# Editing a nanobody against ribosome-binding factor A

The starting design is a 113-residue nanobody that sits across the strands and neighbouring loops of its target, ribosome-binding factor A from Polyangiaceae. All structures and binding outcomes here are predictions, with no experimental measurements behind them.

Target sequence: MGKDRSRSRAGARSGVDADSLFGGTAARKAQRKERQLCRQVQEAVSDALAALRDDVLQDVWVMDVEPAPDASRLAVIVRGGPSSPPDEVVARLERVAGYVRSEVAAAITRKRAPTLTFQVLPPEVAP

Starting nanobody: QVQLQESGGGLVQAGGSLRLSCAASGNIDTSESMGWYRQAPGKEREFVAAILRSGITIYADSVKGRFTISRDNAKNTVYLQMNSLKPEDTAVYYCASISTNYWGQGTQVTVSS

Numbering runs sequentially along each chain rather than following an antibody scheme. Several nanobody residues gather around the target's E66: S33 in CDR1 hydrogen bonds to it through both backbone and side chain, R53 in CDR2 adds a backbone hydrogen bond, and S99 in CDR3 rests against it. Like charges meet in two places, with the nanobody's E32 near target E66 and its R53 near target R35.

Elsewhere in CDR2, L52 and I56 lie on target M63, and I58 on target R79. In CDR3, I98 covers target Q119 and L121, while T100 meets target A68. Framework residues F47 and D61 reach the target's P122 and V125.

Each mutant is compared with the parent sequence, meaning the best design so far. All edits are in the nanobody.

## Mutant 1: E32->I + I98->G

This mutant is predicted to bind far more weakly and has no reliable pose. Isoleucine removes the negative charge beside target E66, but glycine strips away the side chain covering target Q119 and L121. The lost packing is a plausible cause, though the edits cannot be separated.

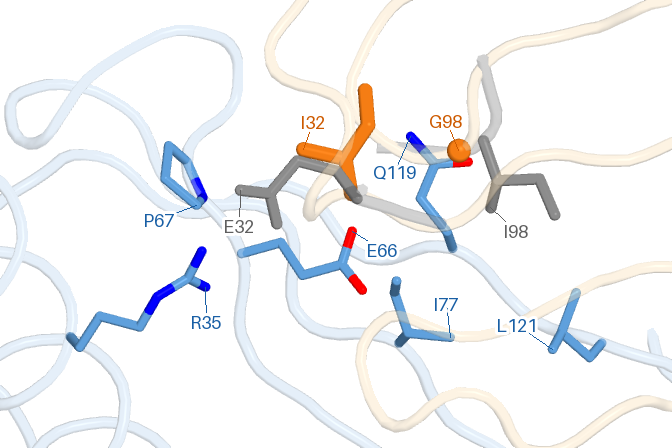
E32->I + I98->G overlaid on the parent's pose near target E66, Q119 and L121, with old side chains gray, new ones orange and target residues blue. These views use one predicted model apiece and draw its polar contacts as dashes; the text goes by what most predictions agree on, which may be fewer bonds.

## Mutant 2: S31->W + I98->T

Predicted binding is much weaker, with no dependable placement on the target. CDR1's S31 has no steady contact in the parent, and tryptophan adds considerable bulk there. Threonine offers target Q119 and L121 a smaller, more polar partner than isoleucine, which may suit them poorly.

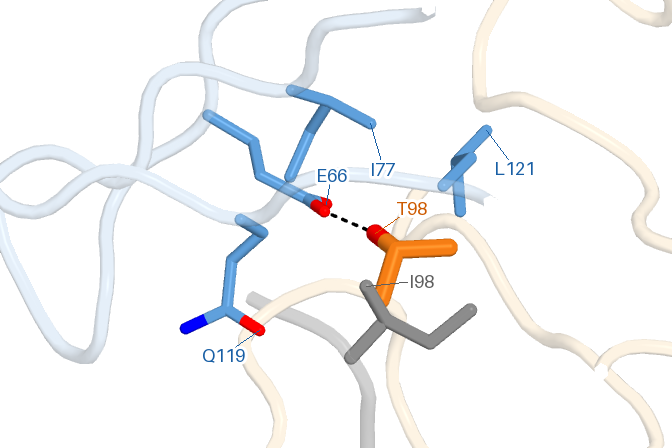
I98->T with target E66, I77, Q119 and L121.

## Mutant 3: I56->Y + T100->N

Predicted binding is about the same, so the parent sequence stays. Tyrosine lies on target M63 as isoleucine does, suggesting room for a ring. Asparagine only grazes target A68 and P69, where threonine sits against A68.

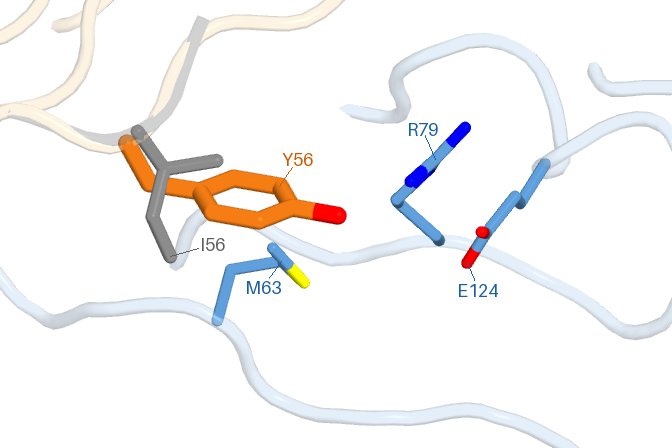
I56->Y with target M63, R79 and E124.

## Mutant 4: S31->T + S54->G

The result is a far poorer predicted binder whose pose is uncertain. The contacts do not explain this, since S31 has no steady partner and CDR2's S54 merely brushes target D64. The edits might alter loop shape or flexibility.

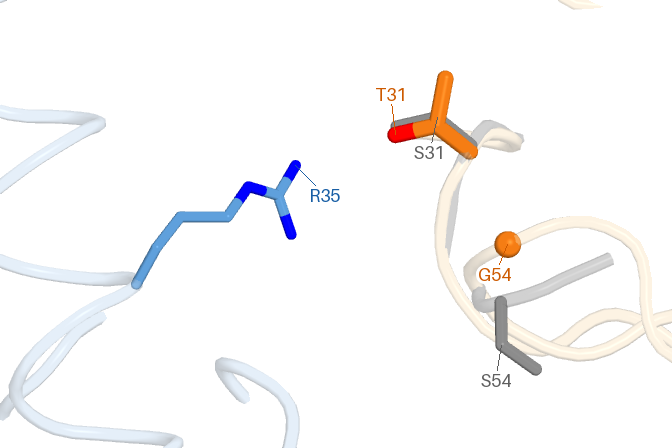
S31->T + S54->G overlaid on the parent's pose, with target R35.

## Mutant 5: S54->E + T100->S

This pair is predicted to bind more weakly. Glutamate loses the light touch on target D64, perhaps because the two acids repel, and neighbouring R53 loses its backbone hydrogen bond to target E66. Serine, lacking threonine's methyl group, only skims target A68.

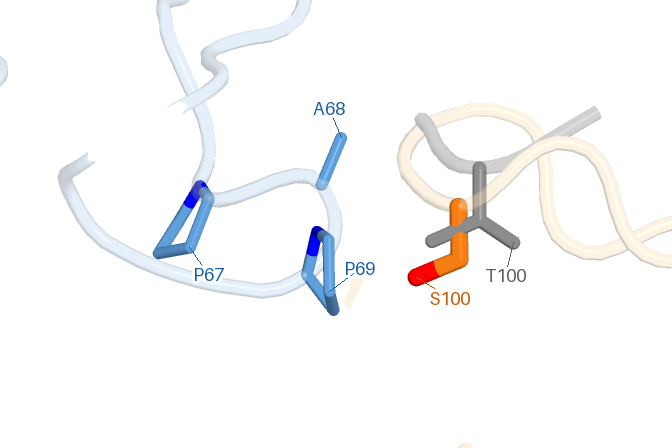
T100->S with target P67, A68 and P69.

## Mutant 6: S33->N + R53->K

Predicted binding falls sharply, and no convincing pose remains. Both original residues hydrogen bond to target E66. Asparagine is larger than serine, and lysine keeps arginine's charge without its flat, multi-donor tip, so either edit could upset that arrangement.

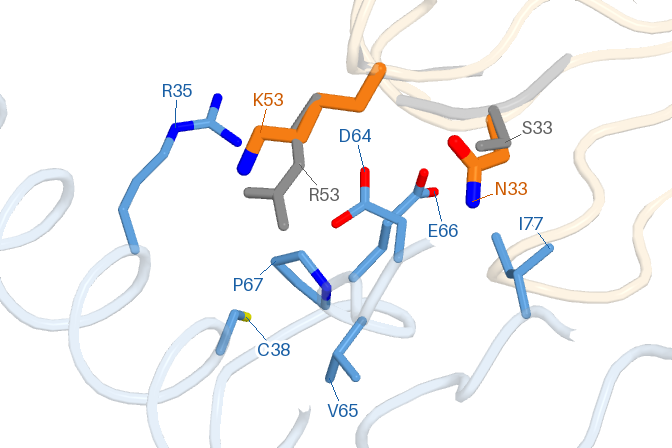
S33->N + R53->K overlaid on the parent's pose near target R35, D64, V65 and E66.

## Mutant 7: R53->T + S99->T

The mutant is a much poorer predicted binder and cannot be placed reliably. Threonine at 53 removes the positive charge near target R35, but also the long side chain lying against target E66. At 99, the added methyl group may crowd that same glutamate.

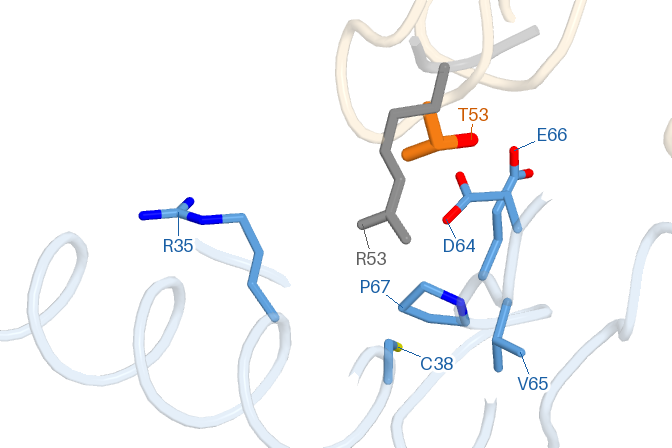
R53->T with target R35, D64, V65 and E66.

## Mutant 8: S31->N + S99->H

These edits make predicted binding far weaker and leave the pose unresolved. Histidine may be too large for the spot where S99 meets target E66. However, all three mutants altering S31 so far lose their pose, so that position is also suspect despite its lack of contacts.

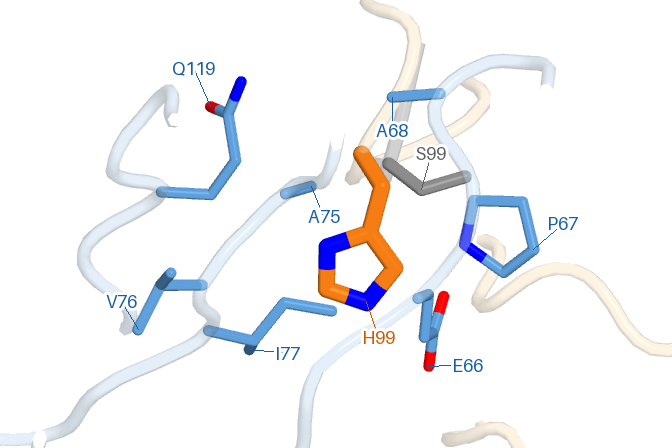
S99->H overlaid on the parent's pose near target E66, A68, A75 and I77.

## Mutant 9: L52->I

This mutant is predicted to bind more tightly and becomes the parent sequence. Position 52 moves its contact from target M63 to D64, and the nanobody's I56 gains packing against target W61. Isoleucine branches closer to the backbone than leucine, which may seat CDR2 better on the strands without changing its size or hydrophobicity.

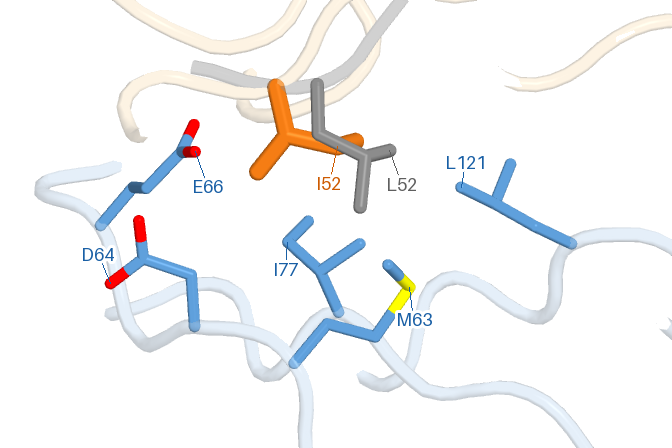
L52->I with target M63, D64, E66, I77 and L121.

## Mutant 10: T30->V

Predicted binding is essentially unchanged, and the edit is not kept. Neither threonine nor the similarly shaped valine makes steady contact with the target from this CDR1 position.

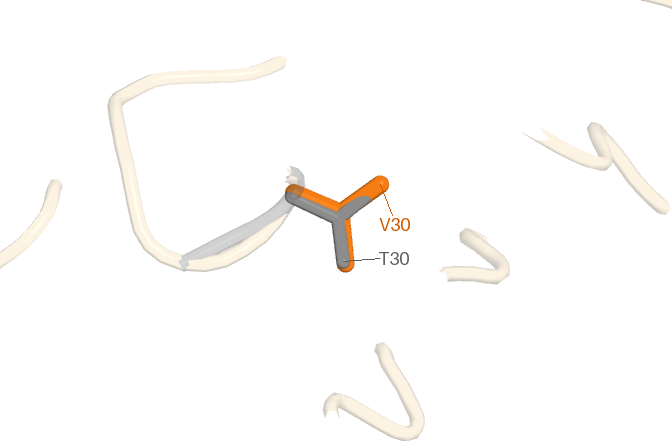
T30->V with the old binder overlaid on the new pose and no target residue close enough to draw.

## Mutant 11: E32->G + S99->A

The pair gives a better predicted binder, and both edits join the parent sequence. E32 presses a negative charge against target E66, whereas glycine is uncharged and hardly reaches it. Alanine keeps the contact with E66 without serine's hydroxyl. The nanobody's R53 also no longer sits close to target R35. Relief of charge repulsion is a reasonable explanation, but neither edit is tested alone.

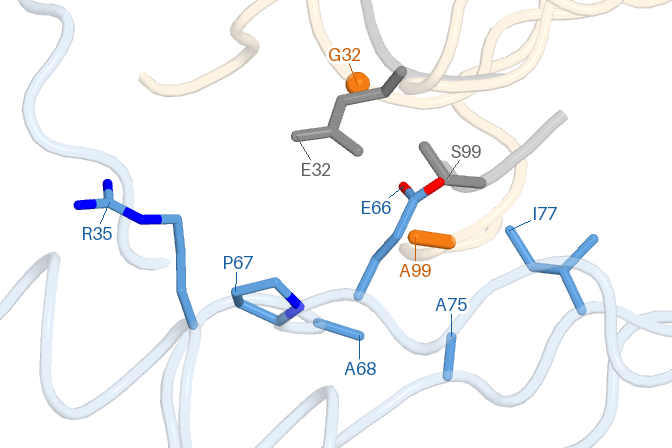
E32->G + S99->A with target R35, E66, P67 and A68.

## Mutant 12: S33->L + I58->W

Predicted binding is much weaker, and the nanobody shifts on the target. Leucine keeps the backbone hydrogen bond to target E66 and reaches I77 and Q119, but cannot make serine's side-chain bond. Tryptophan retains isoleucine's contacts with target M63, R79 and L121, adds P122 and A126, and hydrogen bonds to the P122 backbone.

The nanobody's I52 gains target I77, but its I98 leaves Q119, its A99 leaves E66, and its D61 trades V125 for a spot near the like-charged E124. The larger side chains seem to gain contacts by displacing more useful ones.

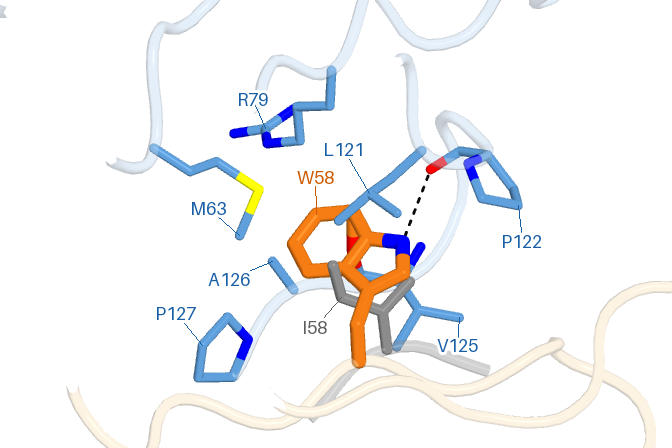
I58->W with target M63, R79, L121, P122 and A126.

## Mutant 13: I28->V + G32->Y

This mutant is predicted to bind more tightly, so both edits carry forward. Where glycine hardly reaches target E66, tyrosine lies against both E66 and P67. An aromatic ring offers a broad, uncharged face to proline and to glutamate's carbon chain. CDR1 position 28 has no steady contact before or after, making tyrosine the likelier contributor, though it is not isolated.

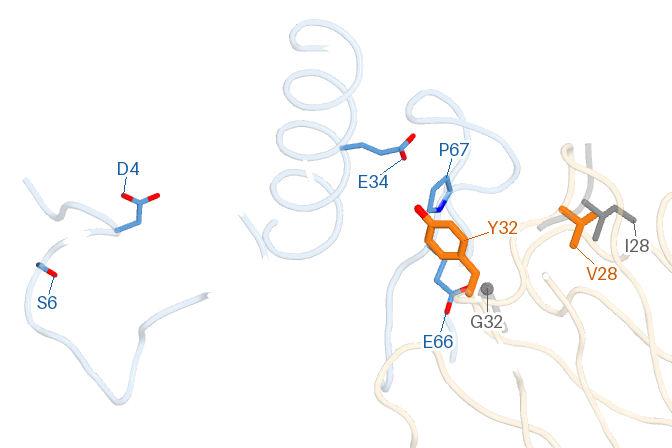
I28->V + G32->Y with target E34, E66 and P67.

## Mutant 14: I52->K + I98->H

The mutant is a far poorer predicted binder, without a trustworthy pose. In the parent, I52 sits on target M63, and I98 on target I77 and Q119. A charged lysine and a polar histidine probably both fit poorly on these largely nonpolar surfaces.

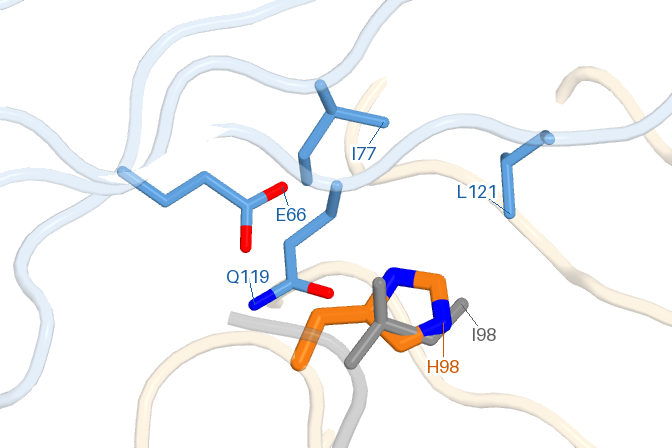
I98->H overlaid on the parent's pose near target E66, I77, Q119 and L121.

## Mutant 15: I52->Y

Predicted binding drops steeply. Tyrosine keeps target M63 and reaches L121, but the pose moves. The nanobody's R53 loses a hydrogen bond to the target's V65 backbone, its I58 comes off M63, and its I98 comes off I77. The ring appears too bulky to fit without disturbing its neighbours.

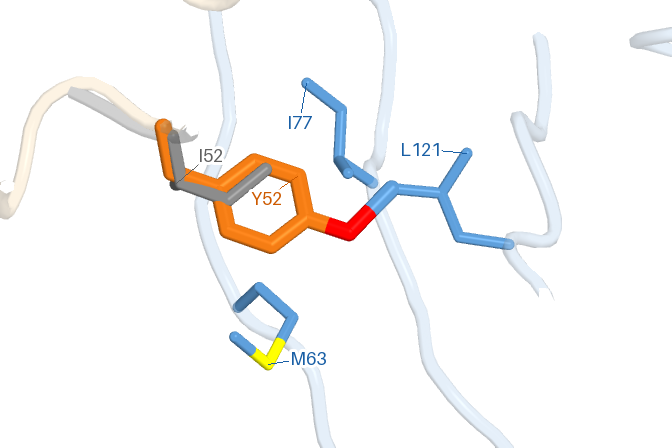
I52->Y with the old binder overlaid on the new pose, near target M63, I77 and L121.

## Mutant 16: Y32->F

This mutant is predicted to bind about as well as the parent sequence, which keeps its tyrosine. Phenylalanine covers the same target residues, E66 and P67, suggesting that the ring does the work and the hydroxyl adds little.

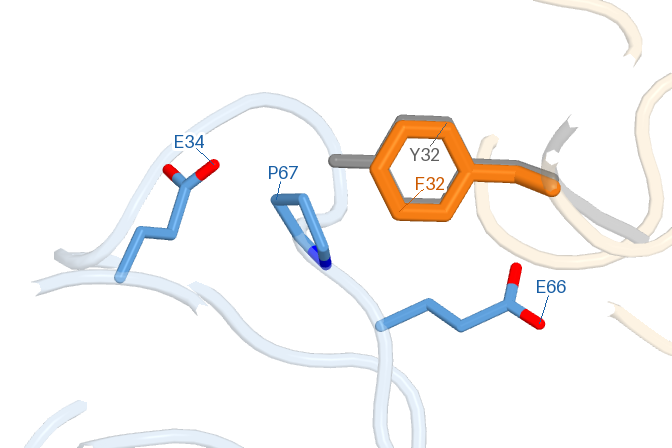
Y32->F with target E34, E66 and P67.

## Mutant 17: I58->E + A99->S

Predicted binding is weaker, and the pose shifts. Glutamate stays on target M63 and forms a salt bridge with R79, but gives up isoleucine's contact with L121. Serine hydrogen bonds to target E66, where alanine simply packs. The nanobody's F47 gains target P123, while its I98 loses I77. The new polar bonds apparently fail to repay the lost hydrophobic packing.

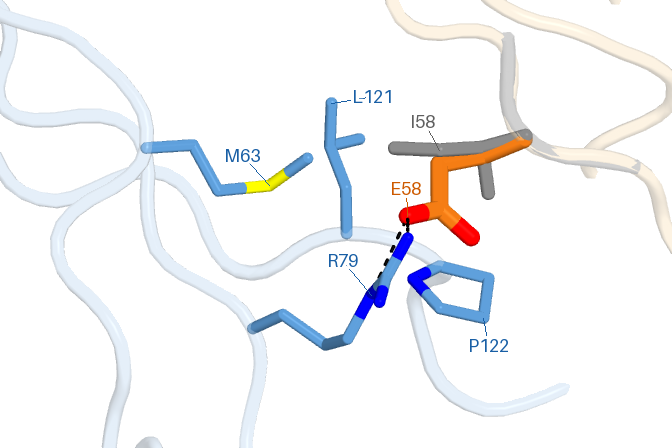
I58->E with the old binder overlaid on the new pose, near target M63, R79, L121 and P122.

## Mutant 18: I52->P

Proline makes a poorer predicted binder. It still meets target M63, but the nanobody's I56 loses that residue and its I58 loses target L121. Proline's constrained backbone may reshape CDR2, again suggesting that position 52 helps place its neighbours.

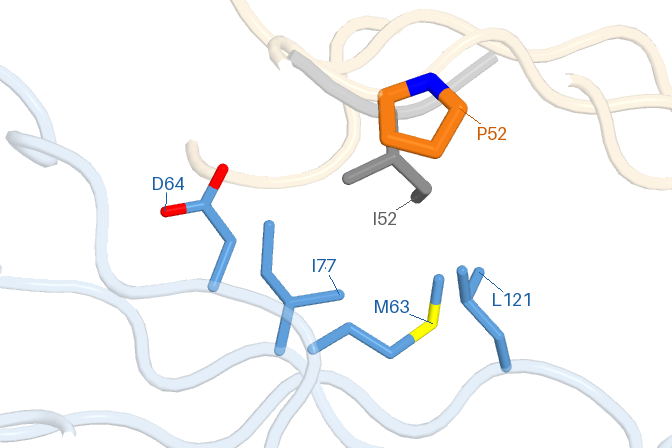
I52->P with target M63, D64, I77 and L121.

## What this target wants

The best design is mutant 13, which carries I28->V + E32->Y + L52->I + S99->A relative to the start. It is predicted to bind far more tightly than the starting nanobody, with a confidently modelled interface.

Final nanobody: QVQLQESGGGLVQAGGSLRLSCAASGNVDTSYSMGWYRQAPGKEREFVAAIIRSGITIYADSVKGRFTISRDNAKNTVYLQMNSLKPEDTAVYYCASIATNYWGQGTQVTVSS

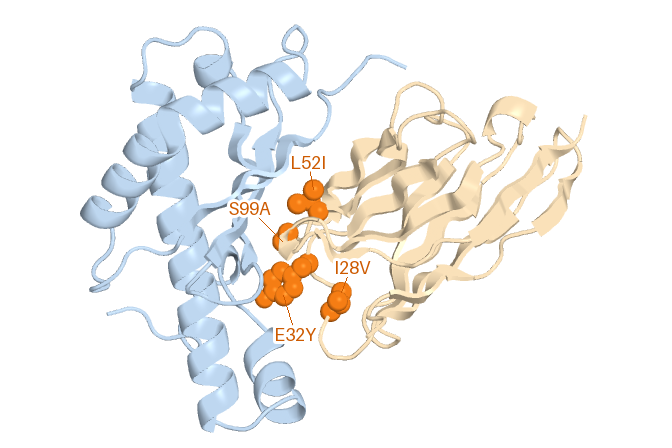
The whole final complex, with the target pale blue, the nanobody pale orange and side chains that differ from the start as orange spheres.

Around target E66, the predictions favor an aromatic ring at nanobody position 32, a hydrogen-bonding serine at 33 and a small residue such as alanine at 99. They also favor keeping R53, which in this design forms a salt bridge with target D64 and hydrogen bonds to the V65 backbone, despite lying near R35. The evidence for 33, 53 and 99 comes only from paired edits.

Along the strands, the predictions favor medium-sized hydrophobic side chains. The nanobody's I52 rests on target M63, I56 on W61 and M63, I58 on M63, R79 and L121, and I98 on I77 and Q119. Position 52 is the clearest case, with isoleucine ahead of leucine, tyrosine and proline, while 56 appears to tolerate a ring. At the edges, the nanobody's T100 meets target A68 and P69, its F47 meets P122, and its K64 hydrogen bonds to the V125 backbone.

The predictions argue against acids near target D64 or E66, bulk at nanobody positions 33, 52, 58 and 99, and polar replacements for the isoleucines at 52, 58 and 98. S31 and S54 also look safest left alone. Above all, they favor edits that preserve the surrounding packing, since a new hydrogen bond or salt bridge can accompany weaker predicted binding when the pose moves.